# Nanobody mutations against Nosema dynein light chain

Target, dynein light chain from Nosema: MSDAQSVKEDKKESKEEPKNDEPVIEFDKSKKFPEEIKEEVRKALLPMLSKPSPTTISKNLVSMLNKKFGNGWNVVTGGHFSGSFTYIEGFYTECKVKDLVISIFKIYIPQK

Starting nanobody (VHH), numbered sequentially along the chain: EVQLVESGGGLVQAGGSLRLSCVASGINFGNDASAWYRQPPGNERDWVATIISTLPSYADSVKGRFTVSRDNAKNTLYLQMNSLEPEDTATYYCWDQPKAIWGQGTLVTVSS

The two are predicted to dock like this:
Amino acid sequence: MSDAQSVKEDKKESKEEPKNDEPVIEFDKSKKFPEEIKEEVRKALLPMLSKPSPTTISKNLVSMLNKKFGNGWNVVTGGHFSGSFTYIEGFYTECKVKDLVISIFKIYIPQK
Amino acid sequence: EVQLVESGGGLVQAGGSLRLSCVASGINFGNDASAWYRQPPGNERDWVATIISTLPSYADSVKGRFTVSRDNAKNTLYLQMNSLEPEDTATYYCWDQPKAIWGQGTLVTVSS
């Protein structure tokens, strides 16, 4: 019988695999965080990855997150630090891209 | 005068379902954070779920079984609880971030 799978067009998945030079943005799967917000972070990150600047990444992500998802967002970009944050539960995550670690979280904004 | 009032608690057998409601008065739910917490007998208050805009996040112990939603036209936060387990027995509290207020709670008892 014919070997149809290896002969036919490997009409790949519905998406094309990234090339070797495209950065992979990986979110920490152990953190509770909405997928839609992760996707907005990916969209905002991609244009900044050709010449990444931790300061620019943090500033632009905070601006986008505050605009789309309410105030109180914080972003820390870099690698060799430790910290402890108070945040709204379910709204803390980390992602890694290239040699950067990006912590993303929303805090409670107290009323005056 | 500003208050959150939970309802819908009661006694249910394991495997059952309940829907909790939290109606706000003197304040409107907005697009910022609203949450459900629960306090099991003799224990501290635990986070259950948070919703920001229409985007939810859940504790691991309830993910896939509970659904949080908010209907701003009815000024009501909901928690749909399916496949209830005895470990879900607790007083359930509604919380709203912009005013940092809690409801009085509604008791859920799940019997085996």

All structures and changes in binding reported here were predicted by computation, not measured.

## Design 1: S to G at position 57

The starting nanobody served as the first reference. Its S57, in CDR2, hydrogen-bonded to the backbone of target G90 and packed against G90 and F91. The predicted binding call for glycine here was a loss. No reliable pose emerged, and the mutation was dropped. Glycine has no hydroxyl and loosens the backbone, either of which could have weakened the hold on this target loop.

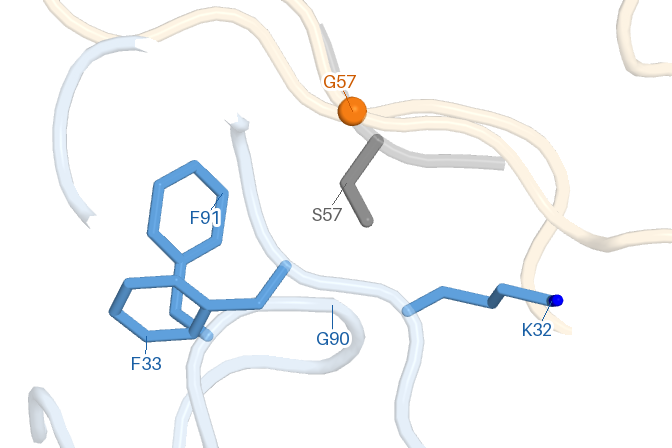
S to G at position 57 beside target G90 and F91, with the old side chain gray, the new one orange and target residues blue. Here and below, any dashes link polar atoms that lie close in one sampled model; the description keeps to bonds found in a majority of the models.

## Design 2: D to S at position 32, I to T at 52, L to S at 55

In CDR1, D32 formed a salt bridge with target K106. In CDR2, I52 lay against target F91 and K106, and L55 against target P34, E36, I37 and F69. Following the three mutations, the modelled complex showed impaired binding, and the reference stood. The binder's placement became uncertain. Trading two hydrophobic side chains for small polar ones probably cost packing, but this could not be separated from removing the charge.

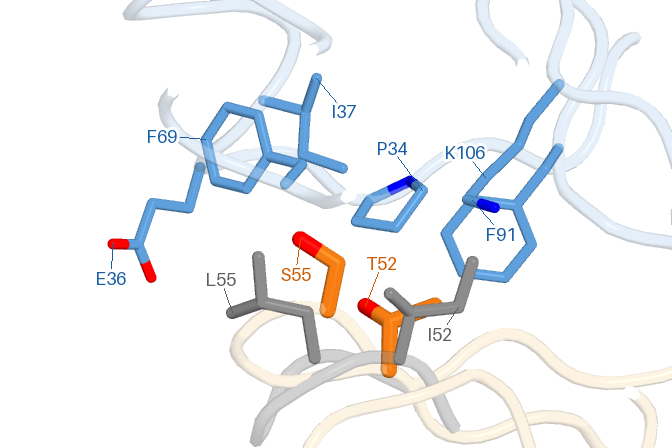
L to S at position 55 and I to T at 52, overlaid on the reference pose near target I37, F69 and F91.

## Design 3: T to I at position 50, P to Y at 56, S to Y at 57

All three sites were in CDR2. T50 hydrogen-bonded to the backbone of target E89 and packed against F91, P56 grazed target P34, and S57 held target G90 and F91. Relative to the reference, the set was predicted to be detrimental to binding and was not kept. It gave no dependable pose. Larger side chains may have crowded the target loop where two small hydroxyl residues had fitted.

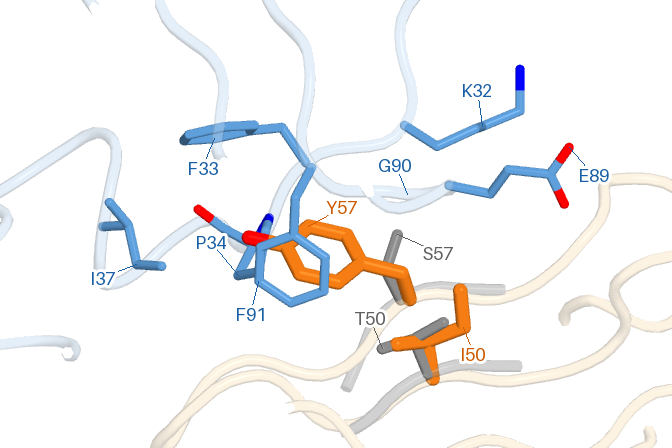
S to Y at position 57 and T to I at 50, overlaid on the reference pose near target E89, G90 and F91.

## Design 4: D to P at position 32

This mutation replaced only the CDR1 aspartate that paired with target K106. With proline engineered in, the target was expected to find the binder a looser partner, so D32 stayed. The complex could not be modelled with confidence. Proline removes the charge and restricts the backbone, and either might have mattered.

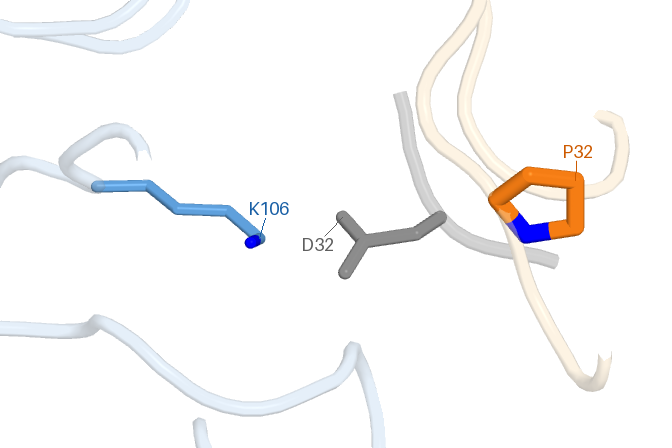
D to P at position 32, overlaid on the reference pose beside target K106.

## Design 5: A to P at position 33

The neighbouring CDR1 residue, A33, rested on target I88. The predicted binding call for proline was a large gain, and this design became the reference. P33 kept the I88 contact and also reached target Y108. Its compact ring probably suited these two hydrophobic side chains and may have steadied CDR1. The salt bridge from binder D32 to target K106 disappeared, suggesting that it was dispensable.

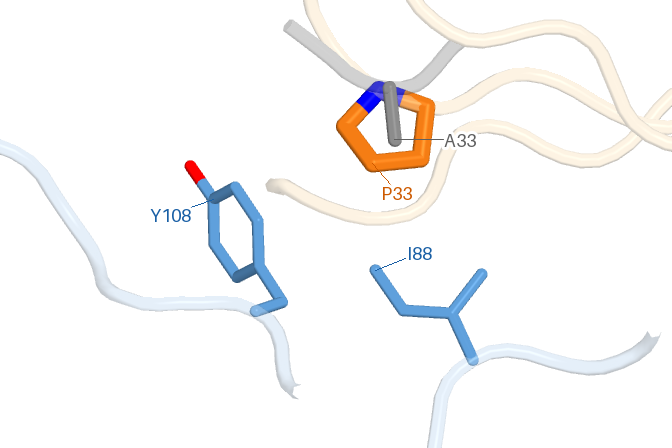
A to P at position 33 with target I88 and Y108.

## Design 6: P to W at position 33

Tryptophan replaced the CDR1 proline that lay against target I88 and Y108. Following this mutation, the complex showed severely impaired binding in the prediction, and P33 was retained. There was no trustworthy pose. A site that accepted alanine and preferred proline probably lacked room for an indole ring.

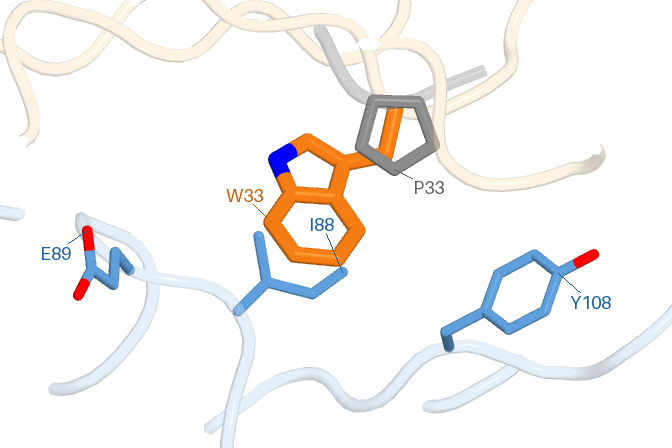
P to W at position 33 near target I88, E89 and Y108.

## Design 7: L to K at position 55

In the reference, L55 of CDR2 packed against target E36, I37 and F69. Lysine was predicted to be highly detrimental to binding and was discarded. The model did not settle on a convincing complex. Although E36 offered an opposite charge, I37 and F69 formed a hydrophobic patch that probably favored leucine over a charged or polar residue.

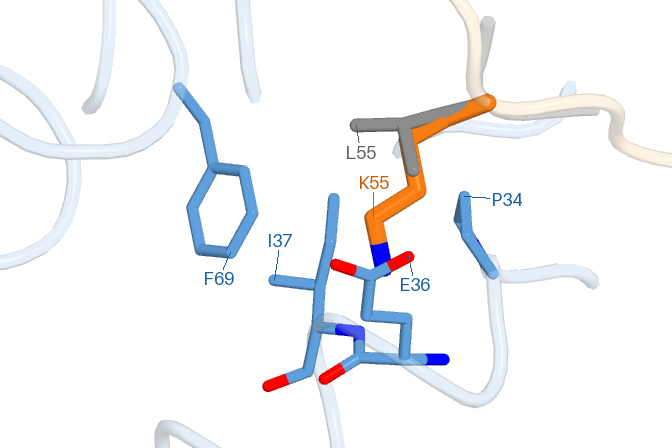
L to K at position 55, overlaid on the reference pose near target E36, I37 and F69.

## Design 8: S to R at position 57

S57 of CDR2 now hydrogen-bonded to the backbones of target F33 and G90 and packed against P34, G90 and F91. With arginine there, the target was expected to find the binder a far looser partner, and the reference was unchanged. No credible pose was obtained. Serine sat between two target loops, where a long, charged side chain was unlikely to fit.

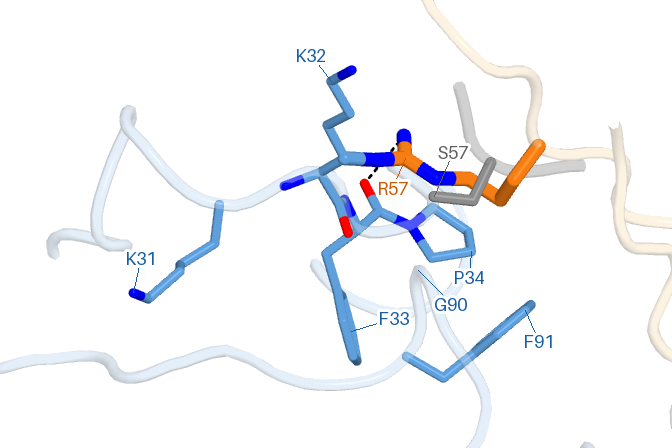
S to R at position 57 among target F33, P34, G90 and F91.

## Design 9: I to V at position 52

I52 in CDR2 touched target I88, F91 and K106. The computed binding call for valine was a gain, making this the new reference. V52 kept I88 and F91 but no longer touched K106, while binder D32 came to rest on target Y108. Valine is still hydrophobic and branched but one carbon smaller, which may have let the neighbouring loops seat more comfortably.

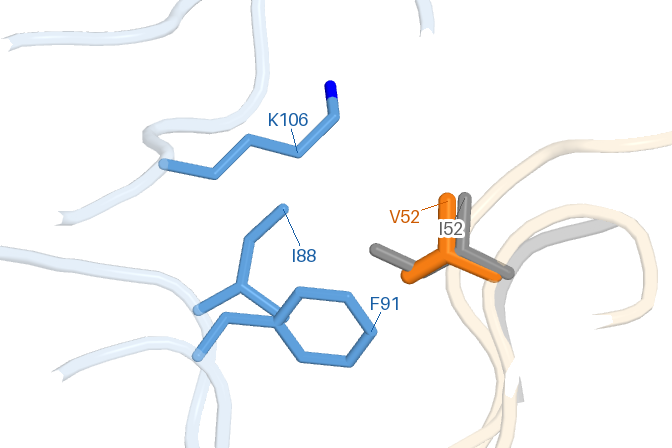
I to V at position 52 with target I88, F91 and K106.

## Design 10: T to R at position 54

T54 in CDR2 had no persistent contact with the target. Following the mutation to arginine, the modelled complex showed essentially unchanged binding, and the reference stood. R54 found no lasting partner either, consistent with the neutral result. Elsewhere, binder Q97 lost its contact with target Y108.

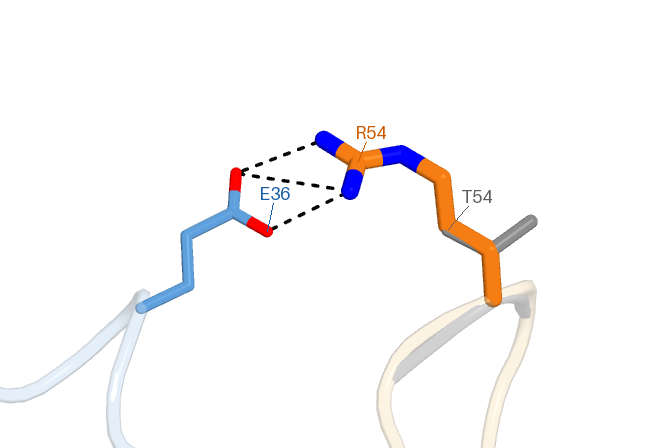
T to R at position 54 near target E36, with the old binder overlaid on the new pose.

## Design 11: S to E at position 57

In this reference, S57 hydrogen-bonded to the backbones of target F33 and G90 and lay against P34 and G90. Glutamate was predicted to be strongly detrimental to binding and was not adopted. Its pose was unreliable. Since both charges, and glycine too, had fared poorly, the site probably depended on serine's particular size and hydrogen bonding.

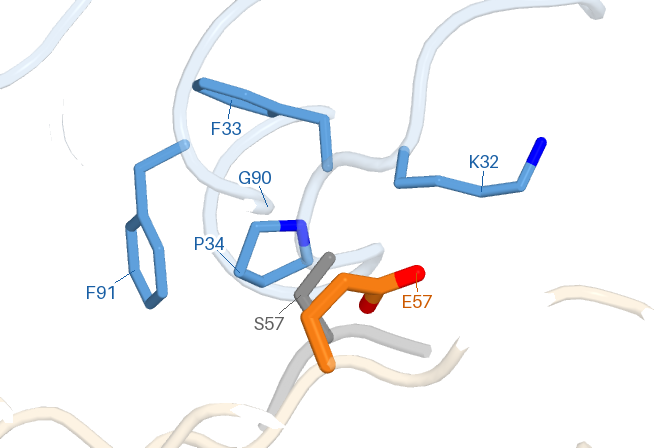
S to E at position 57 near target F33, P34, G90 and F91.

## Design 12: T to R at position 54, P to T at 56, A to K at 100

Neither T54 in CDR2 nor A100 in CDR3 steadily contacted the target, and P56 in CDR2 only brushed target P34. With all three mutations engineered in, the target was expected to find the binder a tighter partner. They were carried forward together as the new reference.

R54 now formed a salt bridge with target E36 and a hydrogen bond to the backbone of K68. T56 lightly touched target P34 and F91, and K100 had no stable contact. Binder V52 gained target K106, binder L55 exchanged target P34 and E36 for F91, and binder S57 lost its bond to target F33. Replacing proline may have let CDR2 shift and bring arginine to its partners. However, R54 alone had been neutral and the other two mutations were never isolated, so none could be credited individually.

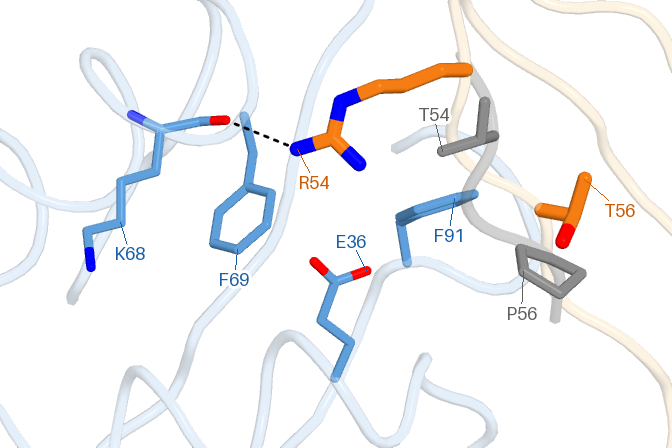
T to R at position 54 and P to T at 56 with target E36, K68, F69 and F91.

## Design 13: N to L at position 31, T to Q at 50, S to N at 57

N31 in CDR1 had no regular target partner. In CDR2, T50 and S57 hydrogen-bonded to the backbones of target E89 and G90, respectively, and both touched F91. The predicted binding call for the trio was a large loss, and it was set aside. No well-defined complex resulted. Amides can hydrogen-bond but reach farther than these hydroxyls and may have fitted poorly, though the individual effects were unresolved.

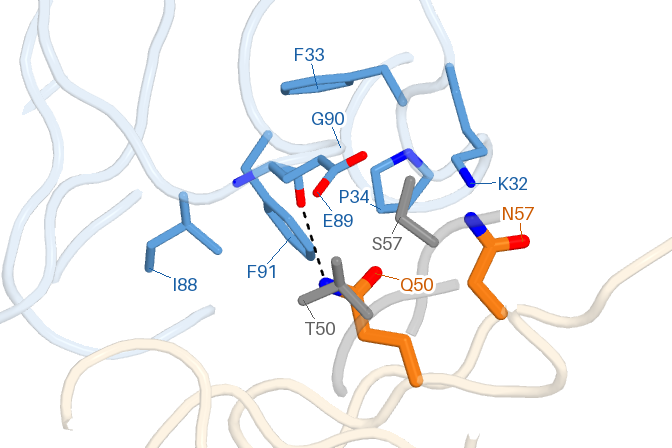
S to N at position 57 and T to Q at 50 near target E89, G90 and F91.

## Design 14: P to L at position 33, S to L at 57, Y to M at 58

P33 of CDR1 packed against target I88 and Y108. In CDR2, S57 contacted target P34, G90 and F91, while Y58 skimmed target K32. Following these mutations, the complex was predicted to show greatly impaired binding, so the reference remained. The binding pose was uncertain. Leucine plausibly overfilled positions 33 and 57, both of which had tolerated bulk poorly, while methionine's part was unknown.

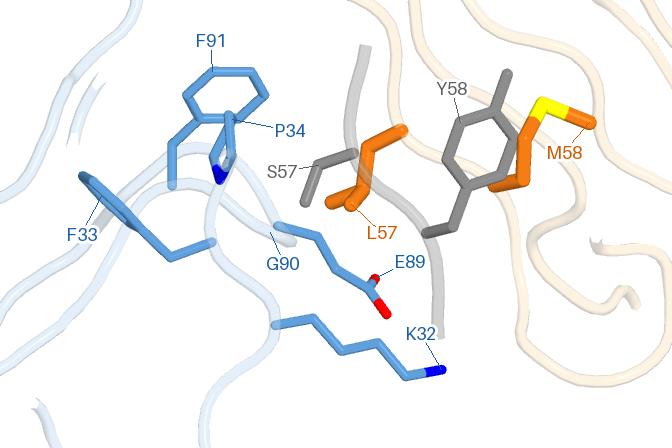
S to L at position 57 and Y to M at 58 near target K32, P34, G90 and F91.

## Design 15: K to S at position 99

K99 in CDR3 made no sustained contact with the target. Relative to the reference, serine was predicted to be about neutral for binding and was not carried forward. S99 likewise stayed clear of the target, which probably explained why the charge mattered little.

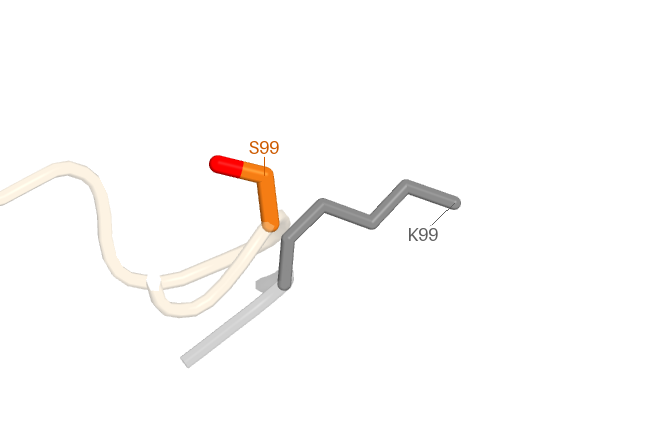
K to S at position 99, with no target residue close enough to be drawn.

## Design 16: T to N at position 50

T50 in CDR2 hydrogen-bonded to the backbone of target E89 and leaned on F91. With asparagine engineered in, the target was expected to find the binder a much looser partner, so threonine stayed. The binder could not be placed reliably. Threonine combines a hydroxyl and a methyl in a short side chain, probably serving both contacts in a way that asparagine, glutamine and isoleucine could not.

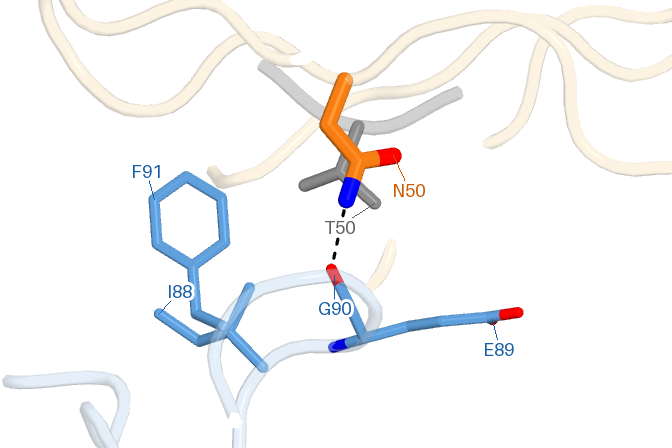
T to N at position 50 near target I88, E89, G90 and F91.

## Design 17: N to G at position 31

N31 in CDR1 did not consistently touch the target. The computed binding call for glycine was no appreciable change, and the reference was kept. G31 formed no lasting contact either, suggesting that the asparagine side chain had contributed little.

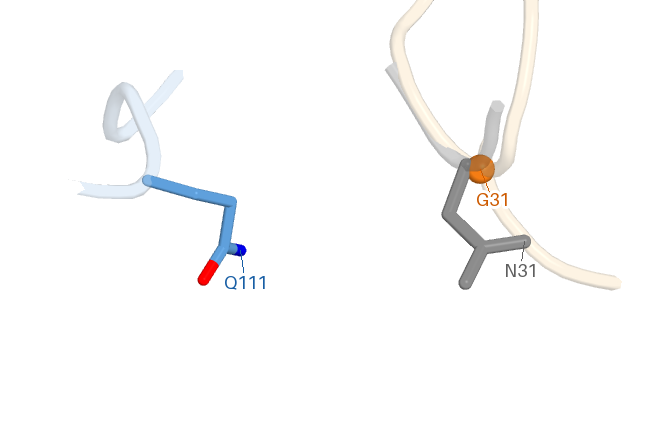
N to G at position 31 with target Q111.

## Design 18: R to K at position 54, T to I at 56, S to K at 57

Within CDR2, R54 engaged target E36 and K68, T56 grazed target P34 and F91, and S57 bonded to the backbone of target G90 while packing against P34, G90 and F91. Following the three mutations, the modelled complex showed heavily impaired binding, and they were dropped. No convincing pose remained. Lysine at 57 was a likely cause, given arginine's result there, but the other mutations could have contributed.

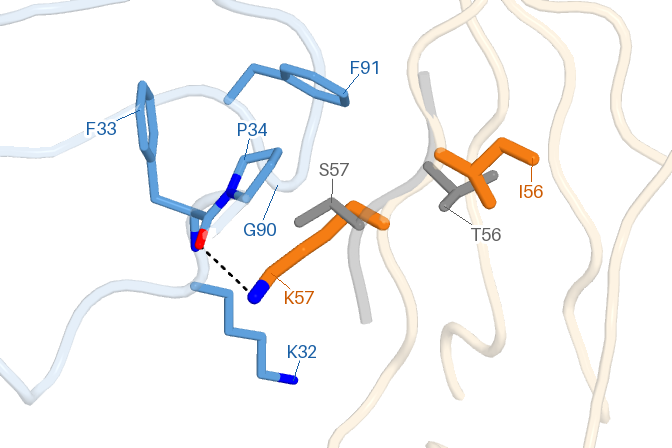
S to K at position 57 and T to I at 56 near target P34, G90 and F91.

## The final design

Design 12 was the best overall: EVQLVESGGGLVQAGGSLRLSCVASGINFGNDPSAWYRQPPGNERDWVATIVSRLTSYADSVKGRFTVSRDNAKNTLYLQMNSLEPEDTATYYCWDQPKKIWGQGTLVTVSS

It carried A to P at position 33, I to V at 52, T to R at 54, P to T at 56 and A to K at 100. Its interface was modelled with confidence, and its predicted binding was far better than that of the starting nanobody.

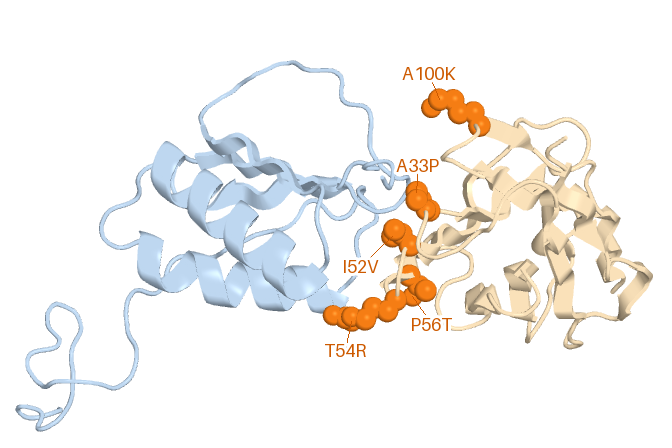
The whole final complex, with the target pale blue, the binder pale orange and side chains that differ from the start as orange spheres.

## What this target wants from a binder

The predictions favored small hydroxyl residues, binder T50 and S57, against the backbone of target E89 and G90 and beside F91. They also favored compact hydrophobic packing: binder P33 on target I88 and Y108, V52 on target F91 and K106, and L55 on target I37, F69 and F91. Binder R54 paired with target E36 and K68, but was favored only alongside T56 and K100.

The framework contributed too, with binder W47 against target K32, E89 and G90, and binder D60 forming a salt bridge with target K32. Binder D32 and P98 rested on target Y108. Of these four, only D32 was varied. Binder positions 31 and 99 tolerated smaller residues without a predicted gain.

On the binder, the predictions argued against proline at 32, bulk at 33, lysine or a small polar residue at 55, and every replacement tried for T50 or S57.